# Nanobody mutations against an ArsR-family regulator from Geotalea

The target was an ArsR-family helix-turn-helix transcriptional regulator from Geotalea.

Target sequence: MTVEEQALLIRILGHPVRLRIVTELGDRCVCVKEMWQHLCLPQAVVSQHLKVLKESGIVTARREGTRVCYSLQAELMAELVTVLSPRKVPAPCASDPSGRQ

Starting nanobody, numbered sequentially: QVQLQESGGGLVQAGGSLRLSCAASGTDFRNNGMGWYRQAPGKQREWVAGIFSSGRTSYADFVKGRFTISRDNAKNTVFLQMNSLKPEDTAVYYCNRLLQGLDGEEDPWGKGTQVTVSS

The two are predicted to dock like this:
């Protein structure tokens, strides 16, 4: 992932409804009807946020019979966690007011 | 300042294939995720496929493995290979940065390229 992609994905996850959807999914596959019920949100609201999550690749959809179910893209989520790890903090910026590199 | 020029559309029979191209000019092409969108008459524009700066791809559900998005960063070009075309794929196809409309942001659209699939 590029820094620009990472920033975009973090911005997308920075919405309360989208964060709740991601938490609901966890490591499972959750069908959309079940998701409305567990989140106690209107279908239209959940569907709008799922479109954003799907377009960004954070979730994938799969048809199971007559139902559509969603799951997290686990590799993508693991990469974001790694990027945010404290051990990967780069050297401080050396611009003003203090020293330079 | 970013200019987008779509091409490669045309008239094709159901089951046929087309390859769309999008030439982009601008300073940040390879740092941006790019996508294909389509708009059929009387319908809202809808996302079809996306490709991120890393090369990661995503597709709308209706694609079902029929389309493949790719990019050539050296040529600032995005492609959409469309196979097994159906009449419902008839639309004007546009390219743009991904996630148009997020937080009220929307970039200018190009003229698009017409795809017409006859039965």
């Amino acid at each position: 992932m590029t820094v620009e992609e990472q920033a975009l994905l973090i911005r997308i996850l920075g919405h309360p409804v989208r964060l709740r959807i991601v938490t609901e999914l966890g490591d499972r596959c959750v069908c959309v009807k079940e998701m409305w019920q567990h989140l106690c949100l209107p279908q239209a609201v959940v569907s709008q946020h799922l479109k954003v999550l799907k377009e960004s690749g954070i979730v994938t959809a799969r048809r199971e019979g007559t139902r559509v179910c969603y799951s997290l893209q686990a590799e993508l989520m693991a990469e974001l966690v790694t990027v945010l790890s404290p051990r990967k903090v780069p050297a401080p910026c050396a611009s003003d007011p203090s020293g330079r590199q | 300042q970013v200019q987008l020029q779509e091409s490669g559309g045309g008239l094709v029979q159901a089951g046929g294939s087309l390859r769309l191209s999008c030439a982009a000019s601008g300073t940040d092409f390879r740092n941006n995720g790019m996508g294909w969108y389509r708009q059929a008459p009387g319908k809202q524009r809808e996302w079809v496929a996306g490709i991120f700066s890393s090369g990661r791809t995503s597709y709308a559900d209706f694609v079902k493995g029929r389309f493949t998005i790719s990019r050539d960063n050296a040529k600032n070009t995005v492609f959409l290979q469309m196979n097994s075309l159906k009449p419902e794929d008839t639309a004007v196809y546009y390219c743009n940065r991904l996630l148009q409309g997020l937080d009220g942001e929307e970039d200018p659209w190009g003229k698009g390229t017409q795809v017409t699939v006859s039965s």

All structures and binding outcomes were predicted from modeled complexes, not measured.

## S53K/L102P

Binder S53 in CDR2 hydrogen-bonded to target T2, and L102 in CDR3 packed against target R11. Together, S53K/L102P weakened the predicted interaction, and the starting design remained the current lead. The mutant could not be placed reliably on the target, so contacts offered no explanation and neither mutation could be singled out.

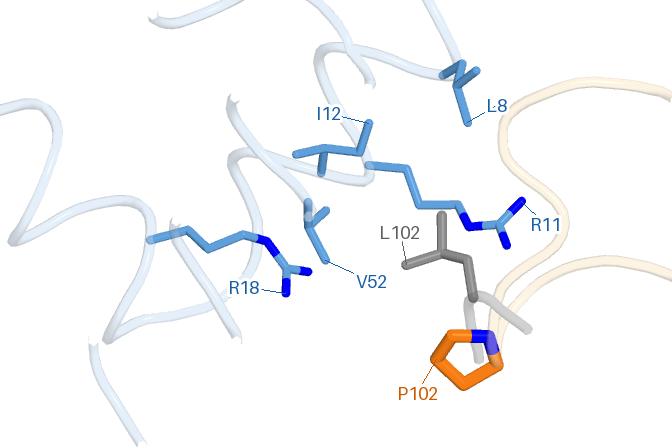
L102P, overlaid on the earlier design's pose, near target L8, R11 and I12, with the old side chain gray, the new one orange and target residues blue. Only one of the repeated predictions is pictured each time, with dashes for its possible hydrogen bonds; some don't hold up in repeat predictions, and the text doesn't count them.

## N31M/S58H

Binder N31 in CDR1 lay against target E4, and S58 in CDR2 hydrogen-bonded to the backbone of target E55. With N31M/S58H, predicted binding went up, and the mutant became the current lead.

M31 still touched E4. H58 kept the E55 bond, added one to the target G57 backbone and packed along E55, S56 and G57, although binder D61 lost its salt bridge to target K54. Histidine's combination of a flat ring and polar nitrogens plausibly suited this helix end, but the pair did not isolate its contribution.

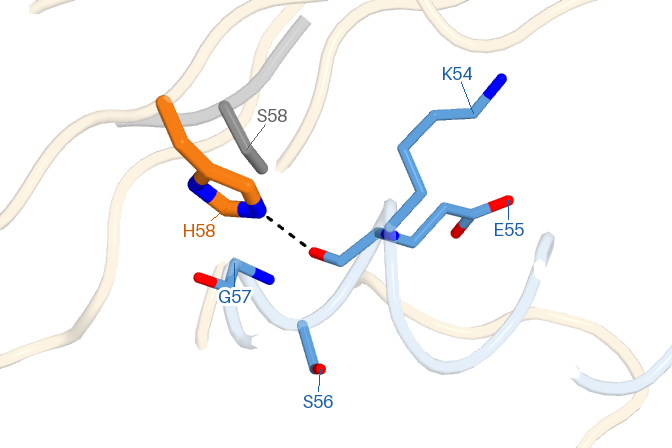
S58H beside target K54, E55, S56 and G57.

## F52Y

Binder F52 in CDR2 rested on target E5 and S56. In silico, F52Y looked like an upgrade, and it was carried forward. Y52 retained both contacts, reached target L8 and hydrogen-bonded to the S56 backbone, while binder framework residue Y37 gained packing on target E55. The hydroxyl probably supplied a polar anchor without sacrificing aromatic packing.

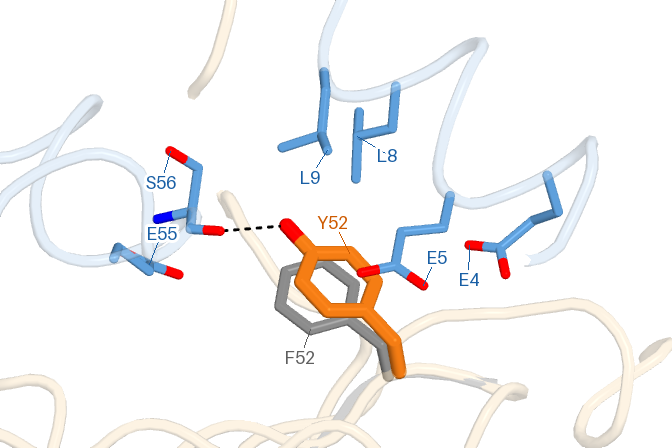
F52Y among target E5, L8, L9 and S56.

## H58S

Binder H58 bonded to the backbone at target E55 and G57 and packed on S56 and G57. The calculations placed the reversion H58S far below the current lead. Serine kept only the E55 bond, apparently being too small to cover the adjoining loop. This suggested that histidine had mattered in the earlier double mutant.

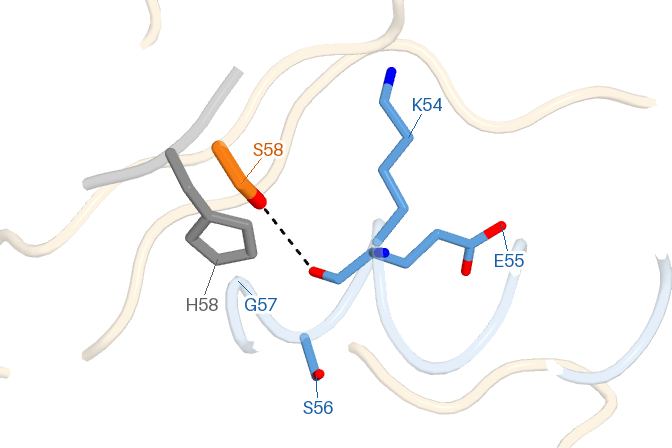
H58S beside target E55, S56 and G57.

## R56T/H58S

Binder R56 in CDR2 formed salt bridges with target E5 and E79 and packed on L76, while H58 engaged target E55 through G57. R56T/H58S weakened the modeled interaction and was dropped.

T56 hydrogen-bonded to target E75 and packed on E75 and L76, but S58 only grazed the target. Binder S53 and S54 lost bonds to target T2 and E5, which instead bonded to the backbone of binder M31 and G33. Losing the salt bridges and the ring probably hurt, although the contacts did not clearly explain why the penalty was smaller than for H58S alone.

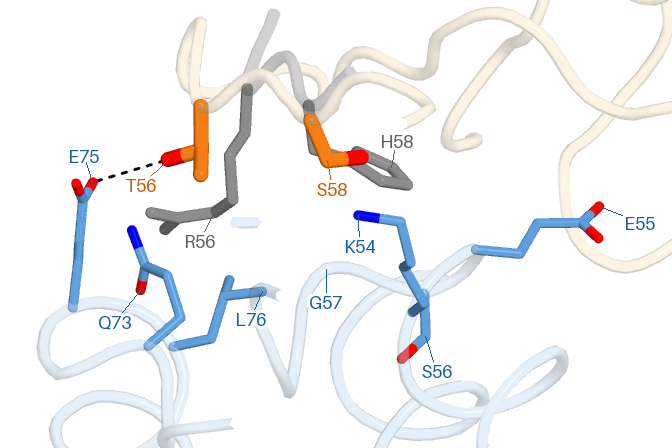
R56T/H58S near target E55, G57, E75 and L76.

## H58N

The ring of binder H58 lay over target S56 and G57. With H58N, predicted binding went down, and histidine was retained. N58 bonded to the backbone at target K54 and E55 but no longer reached G57. Binder D61 regained its K54 salt bridge, whereas framework Y37 lost its contacts with E55 and W47 its packing on K54. An amide could evidently supply hydrogen bonds, but seemingly could not replace the ring's packing.

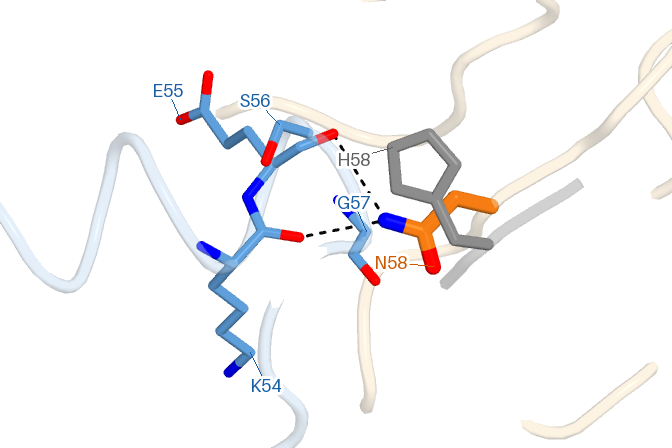
H58N beside target K54, E55 and G57.

## Y52K

Binder Y52 packed on target E5, L8 and S56 and bonded to the S56 backbone. In the models, Y52K was a large downgrade and was discarded. K52 kept the hydrogen bond and the E5 contact but lost packing on L8 and S56. Even beside an acidic residue, a flexible cation appeared to be a poor substitute for a broad ring.

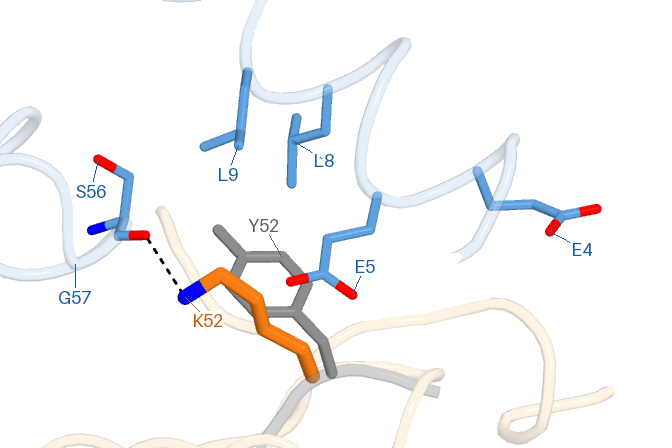
Y52K among target E5, L8 and S56.

## N32M/S53P

Binder N32 in CDR1 only brushed target E4, while S53 hydrogen-bonded to target T2 and E4. The prediction put N32M/S53P about level with the current lead, which was kept. M32 found no stable partner, and P53 made only marginal contact with T2. The serine's bonds thus seemed dispensable here, perhaps because water competes well for such polar groups.

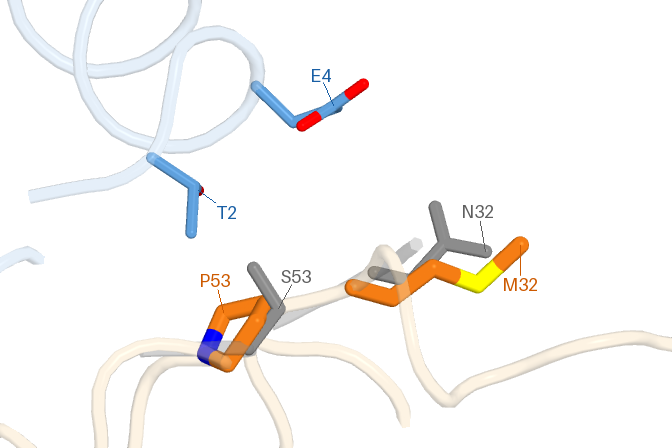
N32M/S53P near target T2 and E4.

## L99F

Binder L99 in CDR3 packed between target helices, touching L8, I12, V52, E55 and S56, and its backbone bonded to E55. L99F weakened the predicted interaction and was not retained. F99 kept most of these contacts but lost V52, binder Y37 stopped packing on E55, and hydrogen bonds around target T2 and E5 rearranged. The rigid ring was probably too bulky to sit as leucine did.

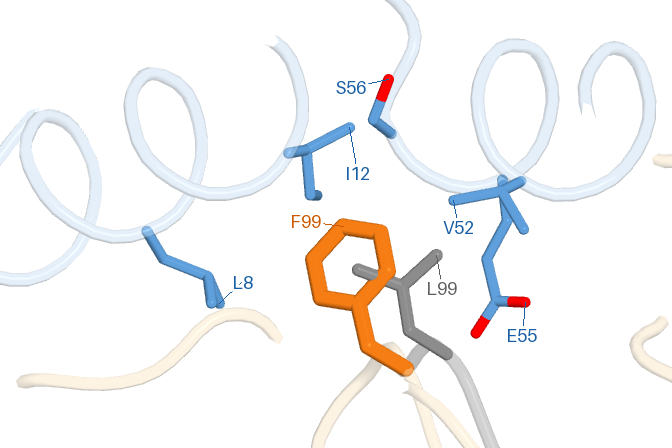
L99F among target L8, I12, V52, E55 and S56.

## L99V

Binder L99 spanned the hydrophobic patch formed by target L8, I12 and V52. With the shorter side chain of L99V, predicted binding stayed about the same, and the current lead kept leucine. V99 packed on target V52, E55 and S56 but lost L8, I12 and the backbone bond. The contacts did not explain why this cost so little, but the site appeared to tolerate shrinkage better than enlargement.

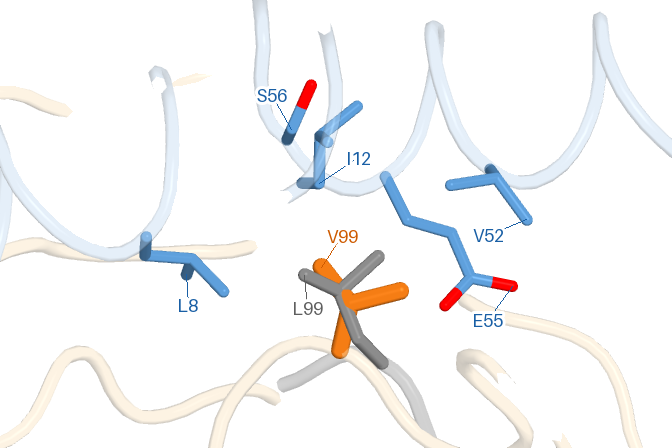
L99V among target L8, I12, V52, E55 and S56.

## L99Y/L102M

Binder L99 occupied that same patch, and nearby L102 touched target R11. In silico, L99Y/L102M looked like a major downgrade and was set aside. Y99 packed on target L8, I12 and S56 but lost V52 and E55, including the backbone bond. M102 shifted to target I12 and V52, and binder H58 lost its bond to G57. Crowding by tyrosine was a plausible cause, though the two mutations were confounded.

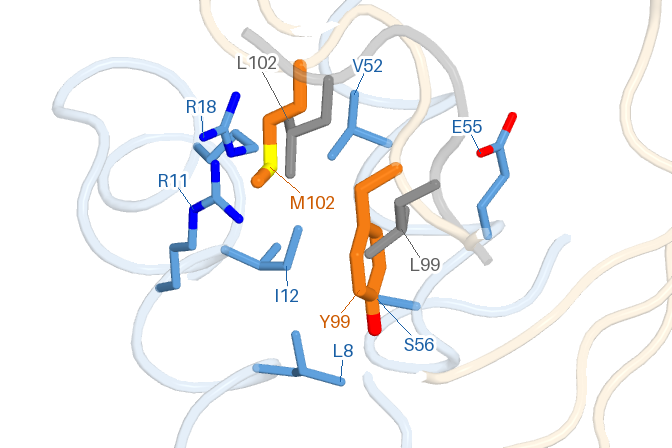
L99Y/L102M near target L8, R11, I12, V52 and E55.

## R56D

Binder R56 paired with target E5 and E79 and leaned on L76. The calculations ranked the charge reversal R56D below the current lead, so arginine stayed. D56 held no lasting contact, and binder S53 and S54 gave up side-chain bonds to target T2 and E5 as backbone bonds formed instead. A short, negative side chain was probably both unable to reach this acidic surface and repelled by it.

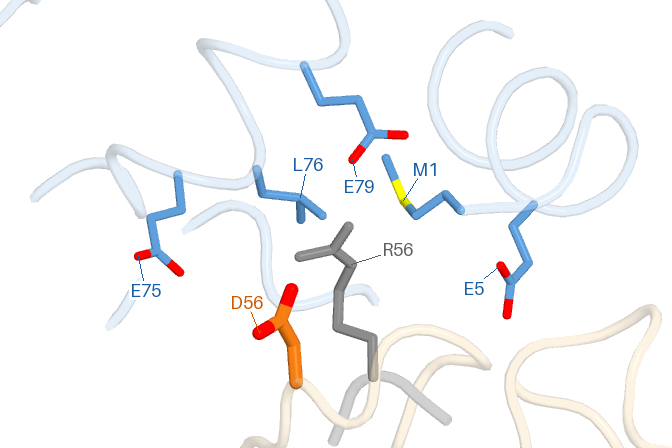
R56D near target E5, E75, L76 and E79.

## L99Y

Binder L99 combined hydrophobic packing with a backbone bond to target E55. On its own, L99Y greatly weakened the predicted interaction and was rejected.

Y99 touched target L8, I12, E55 and S56 but lost V52 and the bond. Binder Y37 and W47 lost contacts with E55 and K54, respectively, although the D61 salt bridge to K54 returned. Tyrosine alone could therefore account for the L99Y/L102M result. Because valine had lost the same backbone bond harmlessly, excess bulk and a hydroxyl near nonpolar residues were likelier causes.

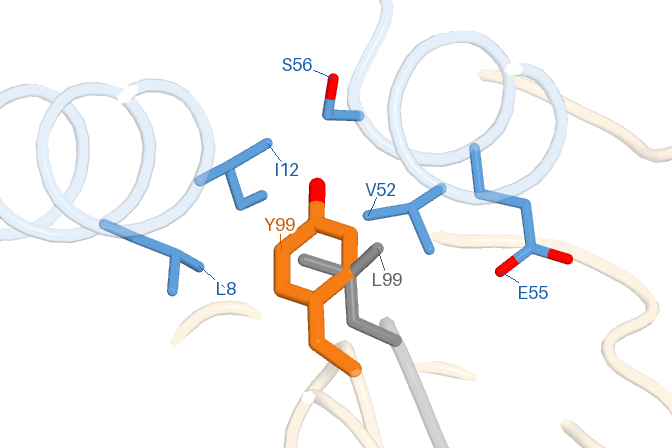
L99Y among target L8, I12, V52, E55 and S56.

## Y52I/R56T

Binder Y52 contacted target E5, L8 and S56, and R56 bridged to target E5 and E79. With Y52I/R56T, predicted binding fell sharply, and the current lead was unchanged. I52 packed only on target M1, and T56 scarcely reached Q73. New bonds from binder G33 and S53 to target E5 accompanied the loss of others from S53 and S54. Removing both the ring and the positive charge probably stripped CDR2 of much of its hold, in proportions that were not resolved.

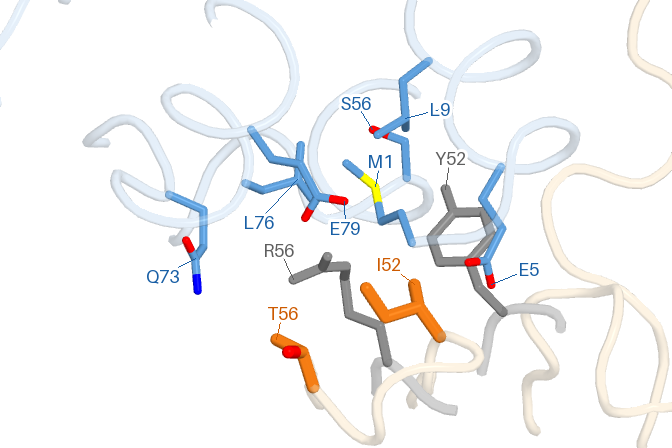
Y52I/R56T near target M1, E5, S56, Q73 and E79.

## G33P/L102F

Binder G33 in CDR1 made a backbone hydrogen bond to target E4, and L102 packed only on target R11. In the models, G33P/L102F was an upgrade and became the current lead.

P33 packed on target E5, and F102 spread across target L8, R11, I12, R18 and V52. Binder Y52 gained target L9, and the M31 and S53 backbones bonded to T2 and E5, respectively. Side-chain bonds from binder S53 and S54 were lost, as was the R56 salt bridge to E5. Broader coverage by phenylalanine and stiffening of CDR1 by proline were both plausible reasons, and neither mutation was tested alone.

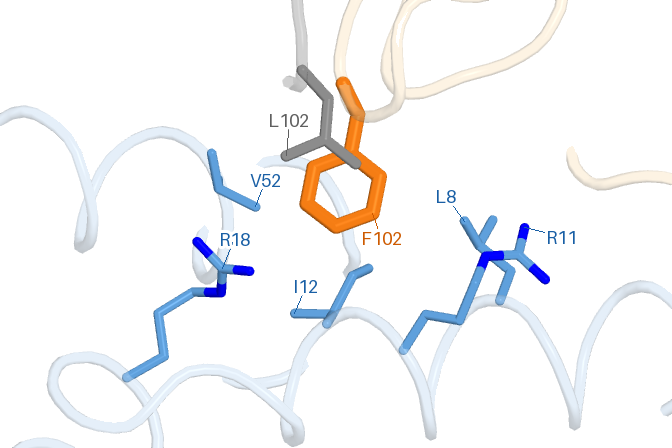
L102F among target L8, R11, I12, R18 and V52.

## M31E/H58K

Binder M31 packed on target T2 and E4, with a backbone bond to T2, while H58 engaged target E55 through G57. The prediction placed M31E/H58K far below the current lead, and it was dropped.

E31 had no persistent contact, and K58 merely packed on G57. Binder P33, Y52 and S53 lost contacts with target E5 or L9, although S54 and R56 re-engaged E5. Repulsion between E31 and target E4 may have contributed, and the loss of histidine fitted the earlier results at position 58.

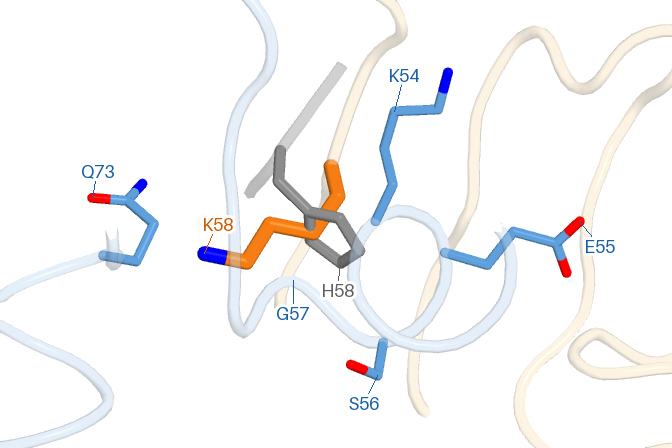
H58K beside target E55, S56 and G57.

## N32Y

Binder N32 made only glancing contact with target E4 and E5. N32Y left the predicted interaction essentially unchanged and was not carried forward. Y32 packed on E4, but this probably peripheral contact seemed to add little.

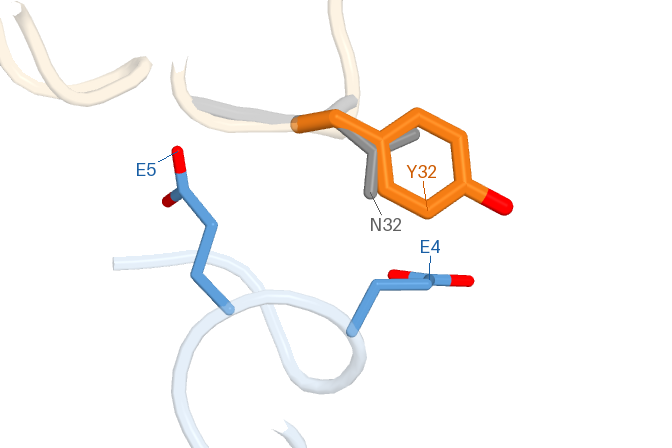
N32Y near target E4 and E5.

## The resulting design and the target's preferences

The best design carried N31M/G33P/F52Y/S58H/L102F. It was predicted to bind far better than the starting nanobody, with a confidently modeled interface.

Final sequence: QVQLQESGGGLVQAGGSLRLSCAASGTDFRMNPMGWYRQAPGKQREWVAGIYSSGRTHYADFVKGRFTISRDNAKNTVFLQMNSLKPEDTAVYYCNRLLQGFDGEEDPWGKGTQVTVSS

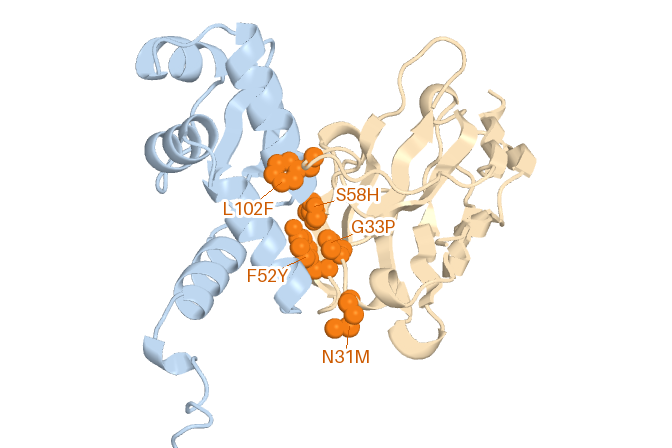
The final complex, with the target pale blue, the binder pale orange and side chains that differ from the start as orange spheres.

The predictions favored a binder that covered the hydrophobic patch at target L8, I12 and V52 while hydrogen-bonding to the backbone from E55 to G57. In CDR2, this meant rings with polar groups, tyrosine at 52 and histidine at 58, together with arginine at 56 facing target E75 and E79. In CDR3, they favored an aliphatic leucine or valine at 99. F102 extended the coverage and M31 and P33 packed near the target's N-terminus, though each was introduced as part of a pair. Binder Y37 and W47 against target E55, and salt bridges from D61 to target R63 and D103 to target R11, completed the modeled interface but were never varied.

Position 32 appeared tolerant. The predictions argued against aromatic residues at 99, especially tyrosine, against a negative charge at 56, and against giving up the ring at 52 or 58, even for a side chain that could still form hydrogen bonds.